# Designing a nanobody against ribosomal protein uS17

The target is small ribosomal subunit protein uS17 from unclassified Candidatus Saccharibacteria.

Target sequence: MARTMTGVVSSARGNKTIVVTVATRKTHPLYKKQYTFSKKFMAHDESNEANQGDTVVIAETRPLSARKRFILRDIVERAGVEHKGAADEAILEKPAESEESAE

Starting nanobody, numbered sequentially along the chain: QVQLVESGGGLVQPGGSLRLSCAASRSLDDMLYMGWYRQAPGKERESVASHIIGHPPYYADSVKGRFTISRDNAKNTVYLQMNSLKPEDTAVYYCTTLEIGERRNSWGQGTQVTVSS

Computed backbone of the complex, before any changes:
């Protein structure tokens, strides 16, 4: 049993490590307005093959480190030639917490 | 699948400006990712500008400071403002999105931008 999620690679600067952003739509129970909830996951990329902007599937696995509990299972769509994602390093320096935001 | 239609391409002189539009058939609030890519003849498709929910916009080094991605939620339209255009910006420009809950990107048909004197 392996839980999988589809998301977009938001950082690939780490060696064998990617950050994948996954989002879902939620409905506020009181106001009845939809909002978007997103979360970042660290995943293992053994071959360093994923790039920022790629659409990927990650699968839950036994913990590979304190924060890395997923593995890159599939690159569903490669958006274009390489970009390893410098901007996401600044985002990673903030704790990667679940955010409740209406966008 | 959401449908995307690009427009706004054309022929422009070096130093000129163009604004590309990408009209989506669904709300932009449903998109995890929105991006602009380009492909010049004989080259691989490359990233130009993109936005992932919860992140600042990304720009390729070759266009940073000259191009701006933006959106108008009321019109379900993503824009790419291109200023100070150079001949090396000549390419077919594509819009792409990944809708929340989907596994594959949607792509537009592309719009040609030609920068030549």

All structures and outcomes here are computed predictions, not laboratory measurements.

## Y58L

What happens when leucine replaces the nanobody's CDR2 residue Tyr58? The result is a predicted loss. Tyrosine rests against the target's His83, whereas leucine meets its Gln52 instead, perhaps lacking the reach of a ring. The starting sequence remains the working design.

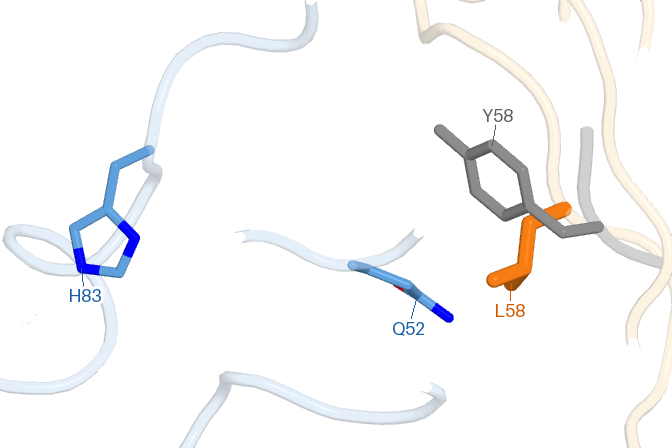
Y58L near target Gln52 and His83, with the old side chain gray, the new one orange and target residues blue. Here and below, any dashes link polar atoms that lie close in one sampled model; the discussion ignores those that don't recur across predictions.

## Y33T

How does a small, polar threonine fare in place of Tyr33 in CDR1? It is inferior by the score. Tyrosine covers target Val8 and Gly53, but threonine touches only Val8, and may be too short for the space. The pose shifts, and the nanobody's Leu98 and Arg103 lose their packing on target Val8 and Thr6, respectively. Tyr33 stays.

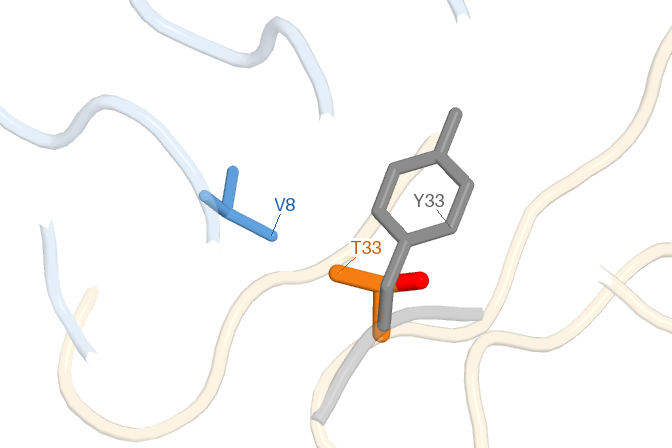
Y33T beside target Val8, with the old binder laid onto the new pose.

## Y58T

Can threonine stand in for Tyr58? This design shows a predicted loss. Contact with target His83 disappears, and threonine only grazes Gln52. As with leucine, the nanobody's Arg45 loses its hydrogen bond to the backbone of target Ala79, suggesting that Tyr58 helps position this loop. The working design is unchanged.

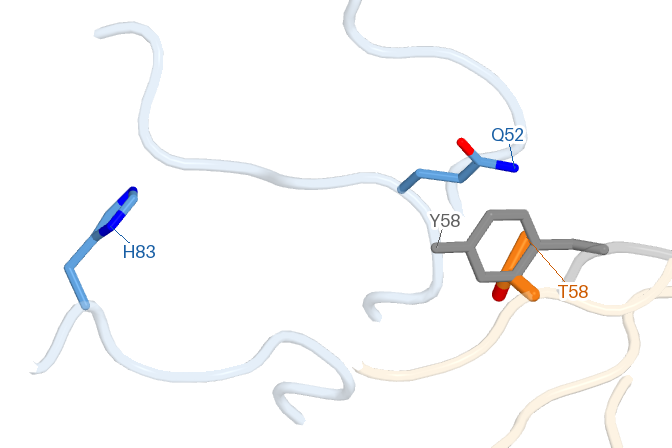
Y58T with target Gln52 and His83.

## H55E

What does a negative charge do at His55 in CDR2? The score hardly moves. Histidine packs against target Ser10 and Lys40 and hydrogen-bonds to Thr21. Glutamate keeps the Ser10 contact and forms a salt bridge with Lys40, but gives up the Thr21 bond. The exchange appears to be even, and His55 is retained.

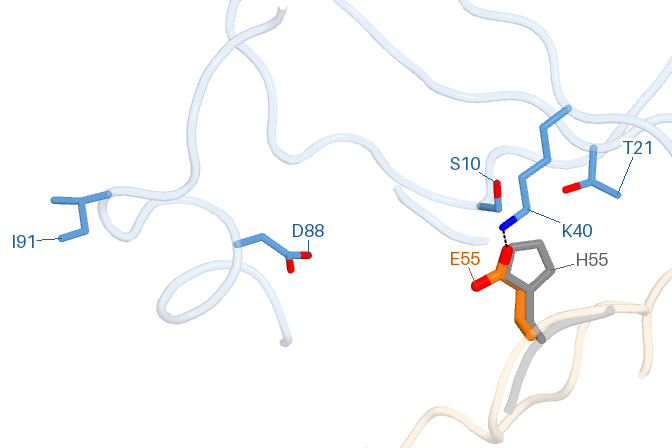
H55E among target Ser10, Thr21 and Lys40.

## Y33L

How does leucine compare with Tyr33? It brings a predicted gain. Leucine touches the same target residues, Val8 and Gly53, so its compact, nonpolar shape may simply let the partners settle together better.

Elsewhere, the nanobody's Ser47 pairs backbones with target Val81, the backbone of its Gly54 bonds to target Lys40, and its Arg103 reaches target Val76. Its Asp29 and Leu32 release target Thr36 and Gly7, respectively. The working design now carries Y33L.

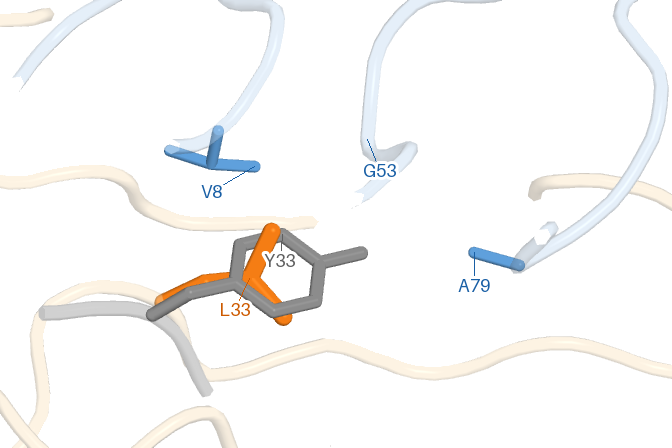
Y33L with target Val8, Gly53 and Ala79.

## Y58L revisited

With Leu33 in place, what does leucine do at position 58? It is far inferior by the score. In this working design, Tyr58 lies against target Gln52 and Glu82 and hydrogen-bonds to Glu82. Leucine keeps only Gln52. The nanobody's framework also loses contacts along target Ala79 to Val81, including Ser47's backbone pairing. Tyrosine seems to steady this whole stretch, and it stays.

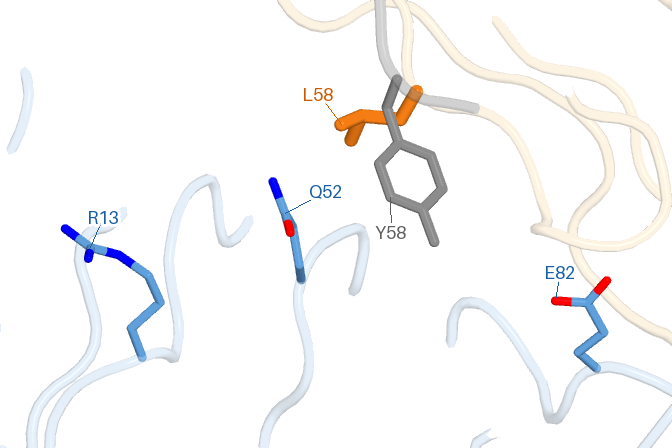
Y58L with target Arg13, Gln52 and Glu82.

## S50T

Does an extra methyl group matter at Ser50 in CDR2? It does, producing a predicted loss. Both serine and threonine hydrogen-bond to target Gln52, so that contact does not explain the difference. The branch may disturb its neighbors, since the nanobody's Ser47 and Tyr58 lose their bonds to target Val81 and Glu82. Serine is kept.

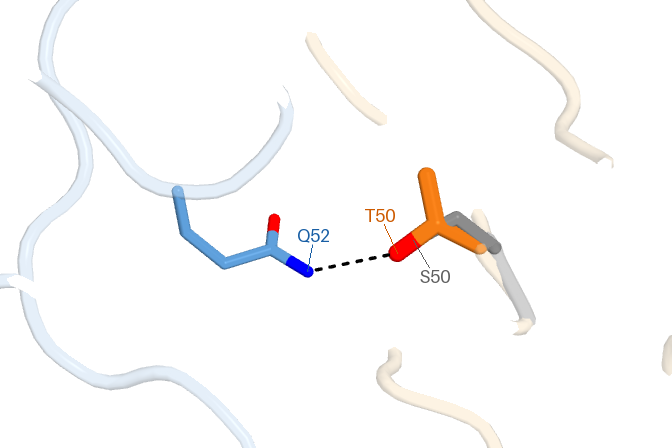
S50T beside target Gln52, with the old binder laid onto the new pose.

## L33P

What if proline takes over from the nanobody's Leu33? The predicted loss is large. Leucine sits on target Val8 and Gly53, but with proline the complex cannot be modelled reliably. Proline restricts the backbone and lacks an amide hydrogen, which could distort CDR1. Leu33 remains.

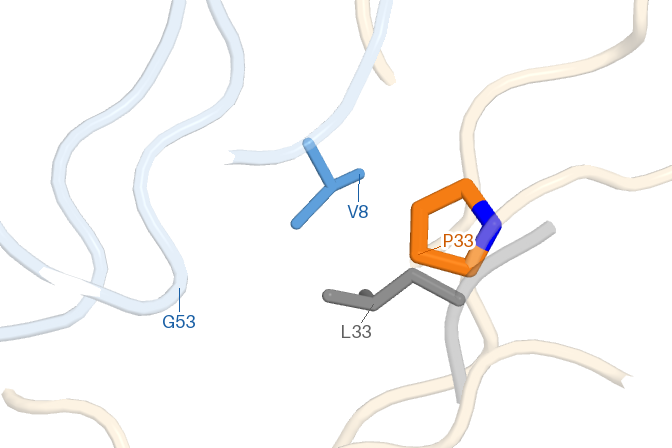
L33P with target Val8 and Gly53.

## H55E revisited

How does glutamate at position 55 fare alongside Leu33? This time the design is inferior by the score. The nanobody's His55 now hydrogen-bonds to both Ser10 and Thr21 of the target, so there may be more to lose. Glutamate again forms a salt bridge with target Lys40 but makes neither bond, and the nanobody's Ser47 and Ser50 lose their bonds to target Val81 and Gln52. A substitution's effect can depend on its background. Histidine stays.

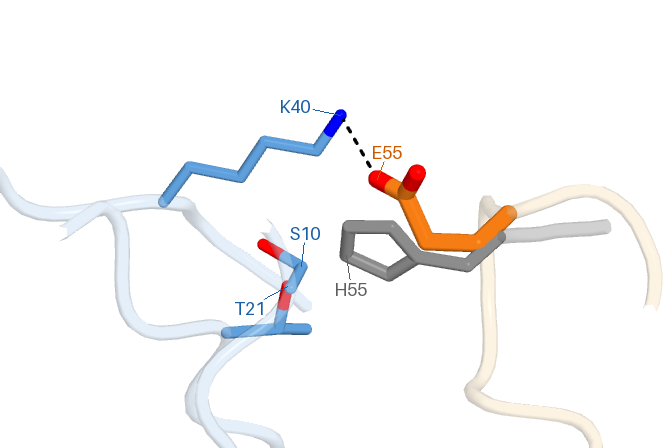
H55E with target Ser10, Thr21 and Lys40.

## D30E

What comes of lengthening Asp30 in CDR1 while keeping its charge? A predicted loss follows. Aspartate forms a salt bridge with target Arg25, which glutamate merely brushes. Framework contacts with target Ala79 to Val81 also fall away. The charge pair apparently needs the right spacing, so the working design keeps Asp30.

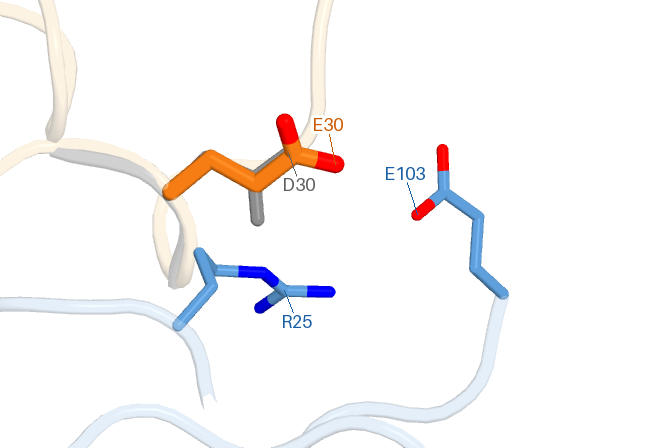
D30E with target Arg25 and Glu103, the old binder laid onto the new pose.

## L98F

How does an aromatic ring suit the place of Leu98 in CDR3? The design is far inferior by the score. Leucine touches target Thr55, and phenylalanine adds Thr6 and Val8. Yet the nanobody's Ser47, Tyr58 and Arg103 lose contacts with target Val81, Glu82 and Val76, respectively. The ring may wedge the partners out of register, so broader local packing need not help. Leu98 is retained.

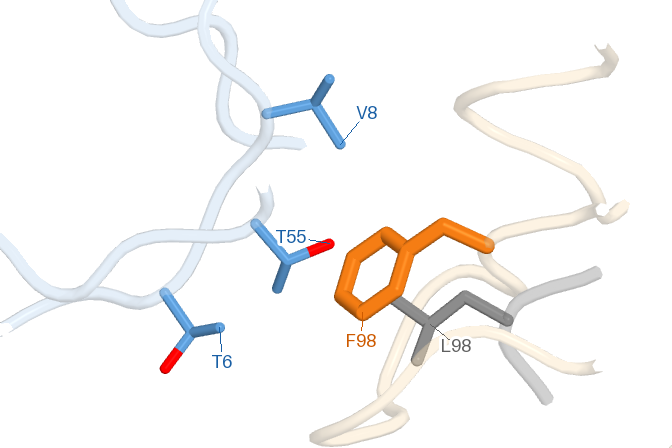
L98F against target Thr6, Val8 and Thr55.

## I52F

And what about phenylalanine for Ile52 in CDR2? It causes a large predicted loss. Isoleucine nestles against Val8, Ser10 and Thr21 on the target's strands, whereas the variant has no trustworthy modelled position on the target. The ring is probably too bulky for this spot. Ile52 stays.

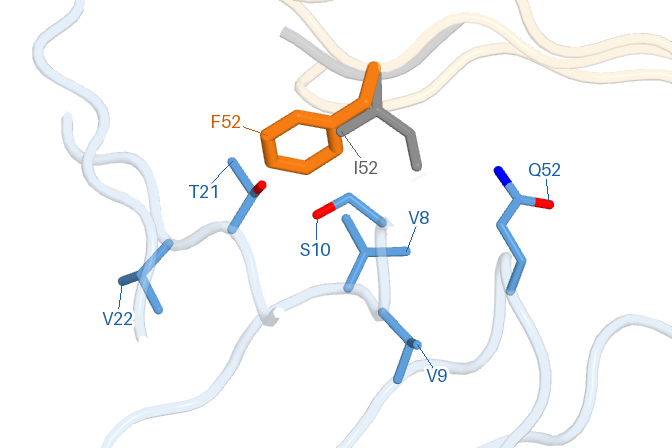
I52F near target Val8, Ser10 and Thr21, with the variant laid onto the earlier design's pose.

## H55I

Can nonpolar isoleucine do the job of the nanobody's His55? By the score, it is inferior. Isoleucine still packs on target Ser10 and Lys40, but its side chain cannot hydrogen-bond to Ser10 or Thr21. Neighboring Gly54 also loses its backbone bond to target Lys40. As the second glutamate design suggests, histidine's polar contacts seem valuable once Leu33 is present. The substitution is dropped.

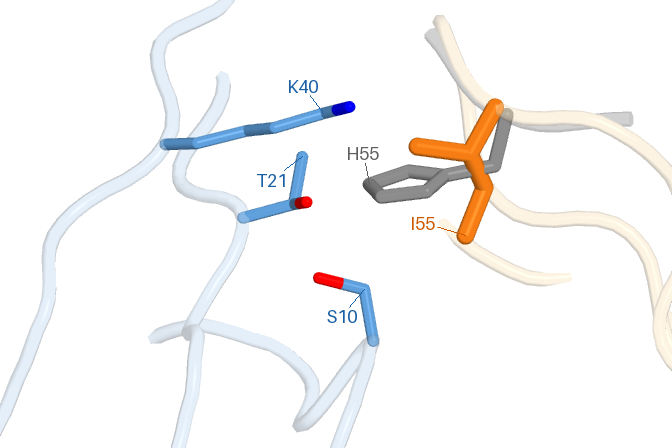
H55I with target Ser10, Thr21 and Lys40.

## Y58F

What happens if the nanobody's Tyr58 keeps its ring but sheds its hydroxyl? There is a predicted loss. Phenylalanine packs on target Gln52, His83 and Ala86, but leaves Glu82 and cannot form tyrosine's hydrogen bond. Framework contacts along target Ala79 to Val81 rearrange, with some lost. The hydroxyl appears to matter as well as the ring, and Tyr58 remains.

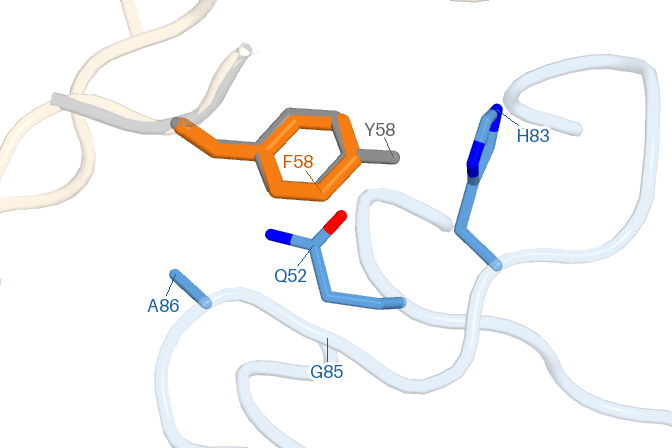
Y58F with target Gln52, His83 and Ala86, the old binder laid onto the new pose.

## N105H

How does histidine perform in place of Asn105 in CDR3? It is superior by the score. Asparagine hydrogen-bonds to target Thr55, packs on Glu77 and bonds to Glu77 through its own backbone. Histidine gives up Thr55 but keeps the Glu77 contacts, adds side-chain hydrogen bonds to Glu77 and the Gly53 backbone, and rests on Ala79.

Nearby, the backbone of the nanobody's Arg103 picks up target Thr55, and Arg104 packs on target Glu77. A ring that both packs and hydrogen-bonds seems well suited to this partly polar site. N105H joins Y33L in the working design.

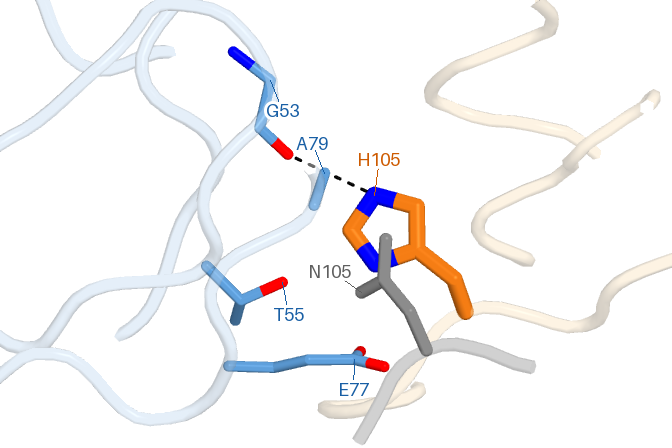
N105H among target Gly53, Thr55, Glu77 and Ala79.

## R104I

What changes when isoleucine replaces Arg104 in CDR3? The design is about level by the score. Both residues pack on target Glu77, but only arginine hydrogen-bonds to the backbone of Val76. The nanobody's Trp107 gains a bond to target Glu77, which may compensate. With no clear advantage for isoleucine, Arg104 stays.

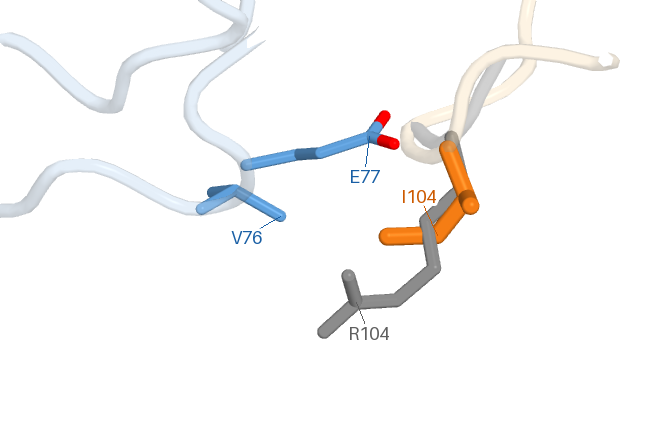
R104I beside target Val76 and Glu77.

## What this target wants from a binder

The best design carries Y33L and N105H. It is far superior to the start by the score, and its interface is predicted with confidence.

Final nanobody: QVQLVESGGGLVQPGGSLRLSCAASRSLDDMLLMGWYRQAPGKERESVASHIIGHPPYYADSVKGRFTISRDNAKNTVYLQMNSLKPEDTAVYYCTTLEIGERRHSWGQGTQVTVSS

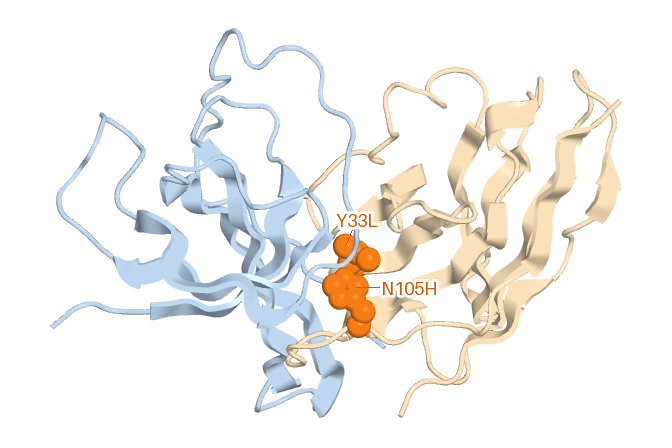
The final complex, with the target pale blue, the binder pale orange and the side chains that differ from the start as orange spheres.

The predictions favor medium-sized aliphatic side chains over the target's strands around Val8 and Gly53: the nanobody's Leu33, Ile52 and Leu98. They disfavor phenylalanine at 52 or 98, and threonine, proline or the original tyrosine at 33.

Around that patch, they favor polar side chains of the right length and shape. The nanobody's Asp30 pairs with target Arg25, Ser50 with Gln52, His55 with Ser10 and Thr21, Tyr58 with Glu82, and His105 with Gly53 and Glu77. Avoid lengthening Asp30, branching Ser50, or giving up the hydrogen bonds of His55 and Tyr58. Position 104 appears more tolerant, accepting arginine or isoleucine.

The predictions also favor preserving the contacts that framework residues Tyr37, Glu44, Arg45 and Ser47 make with target Ala79 to Val81. These often slip in the inferior designs, so judge a substitution by its effect across the whole interface.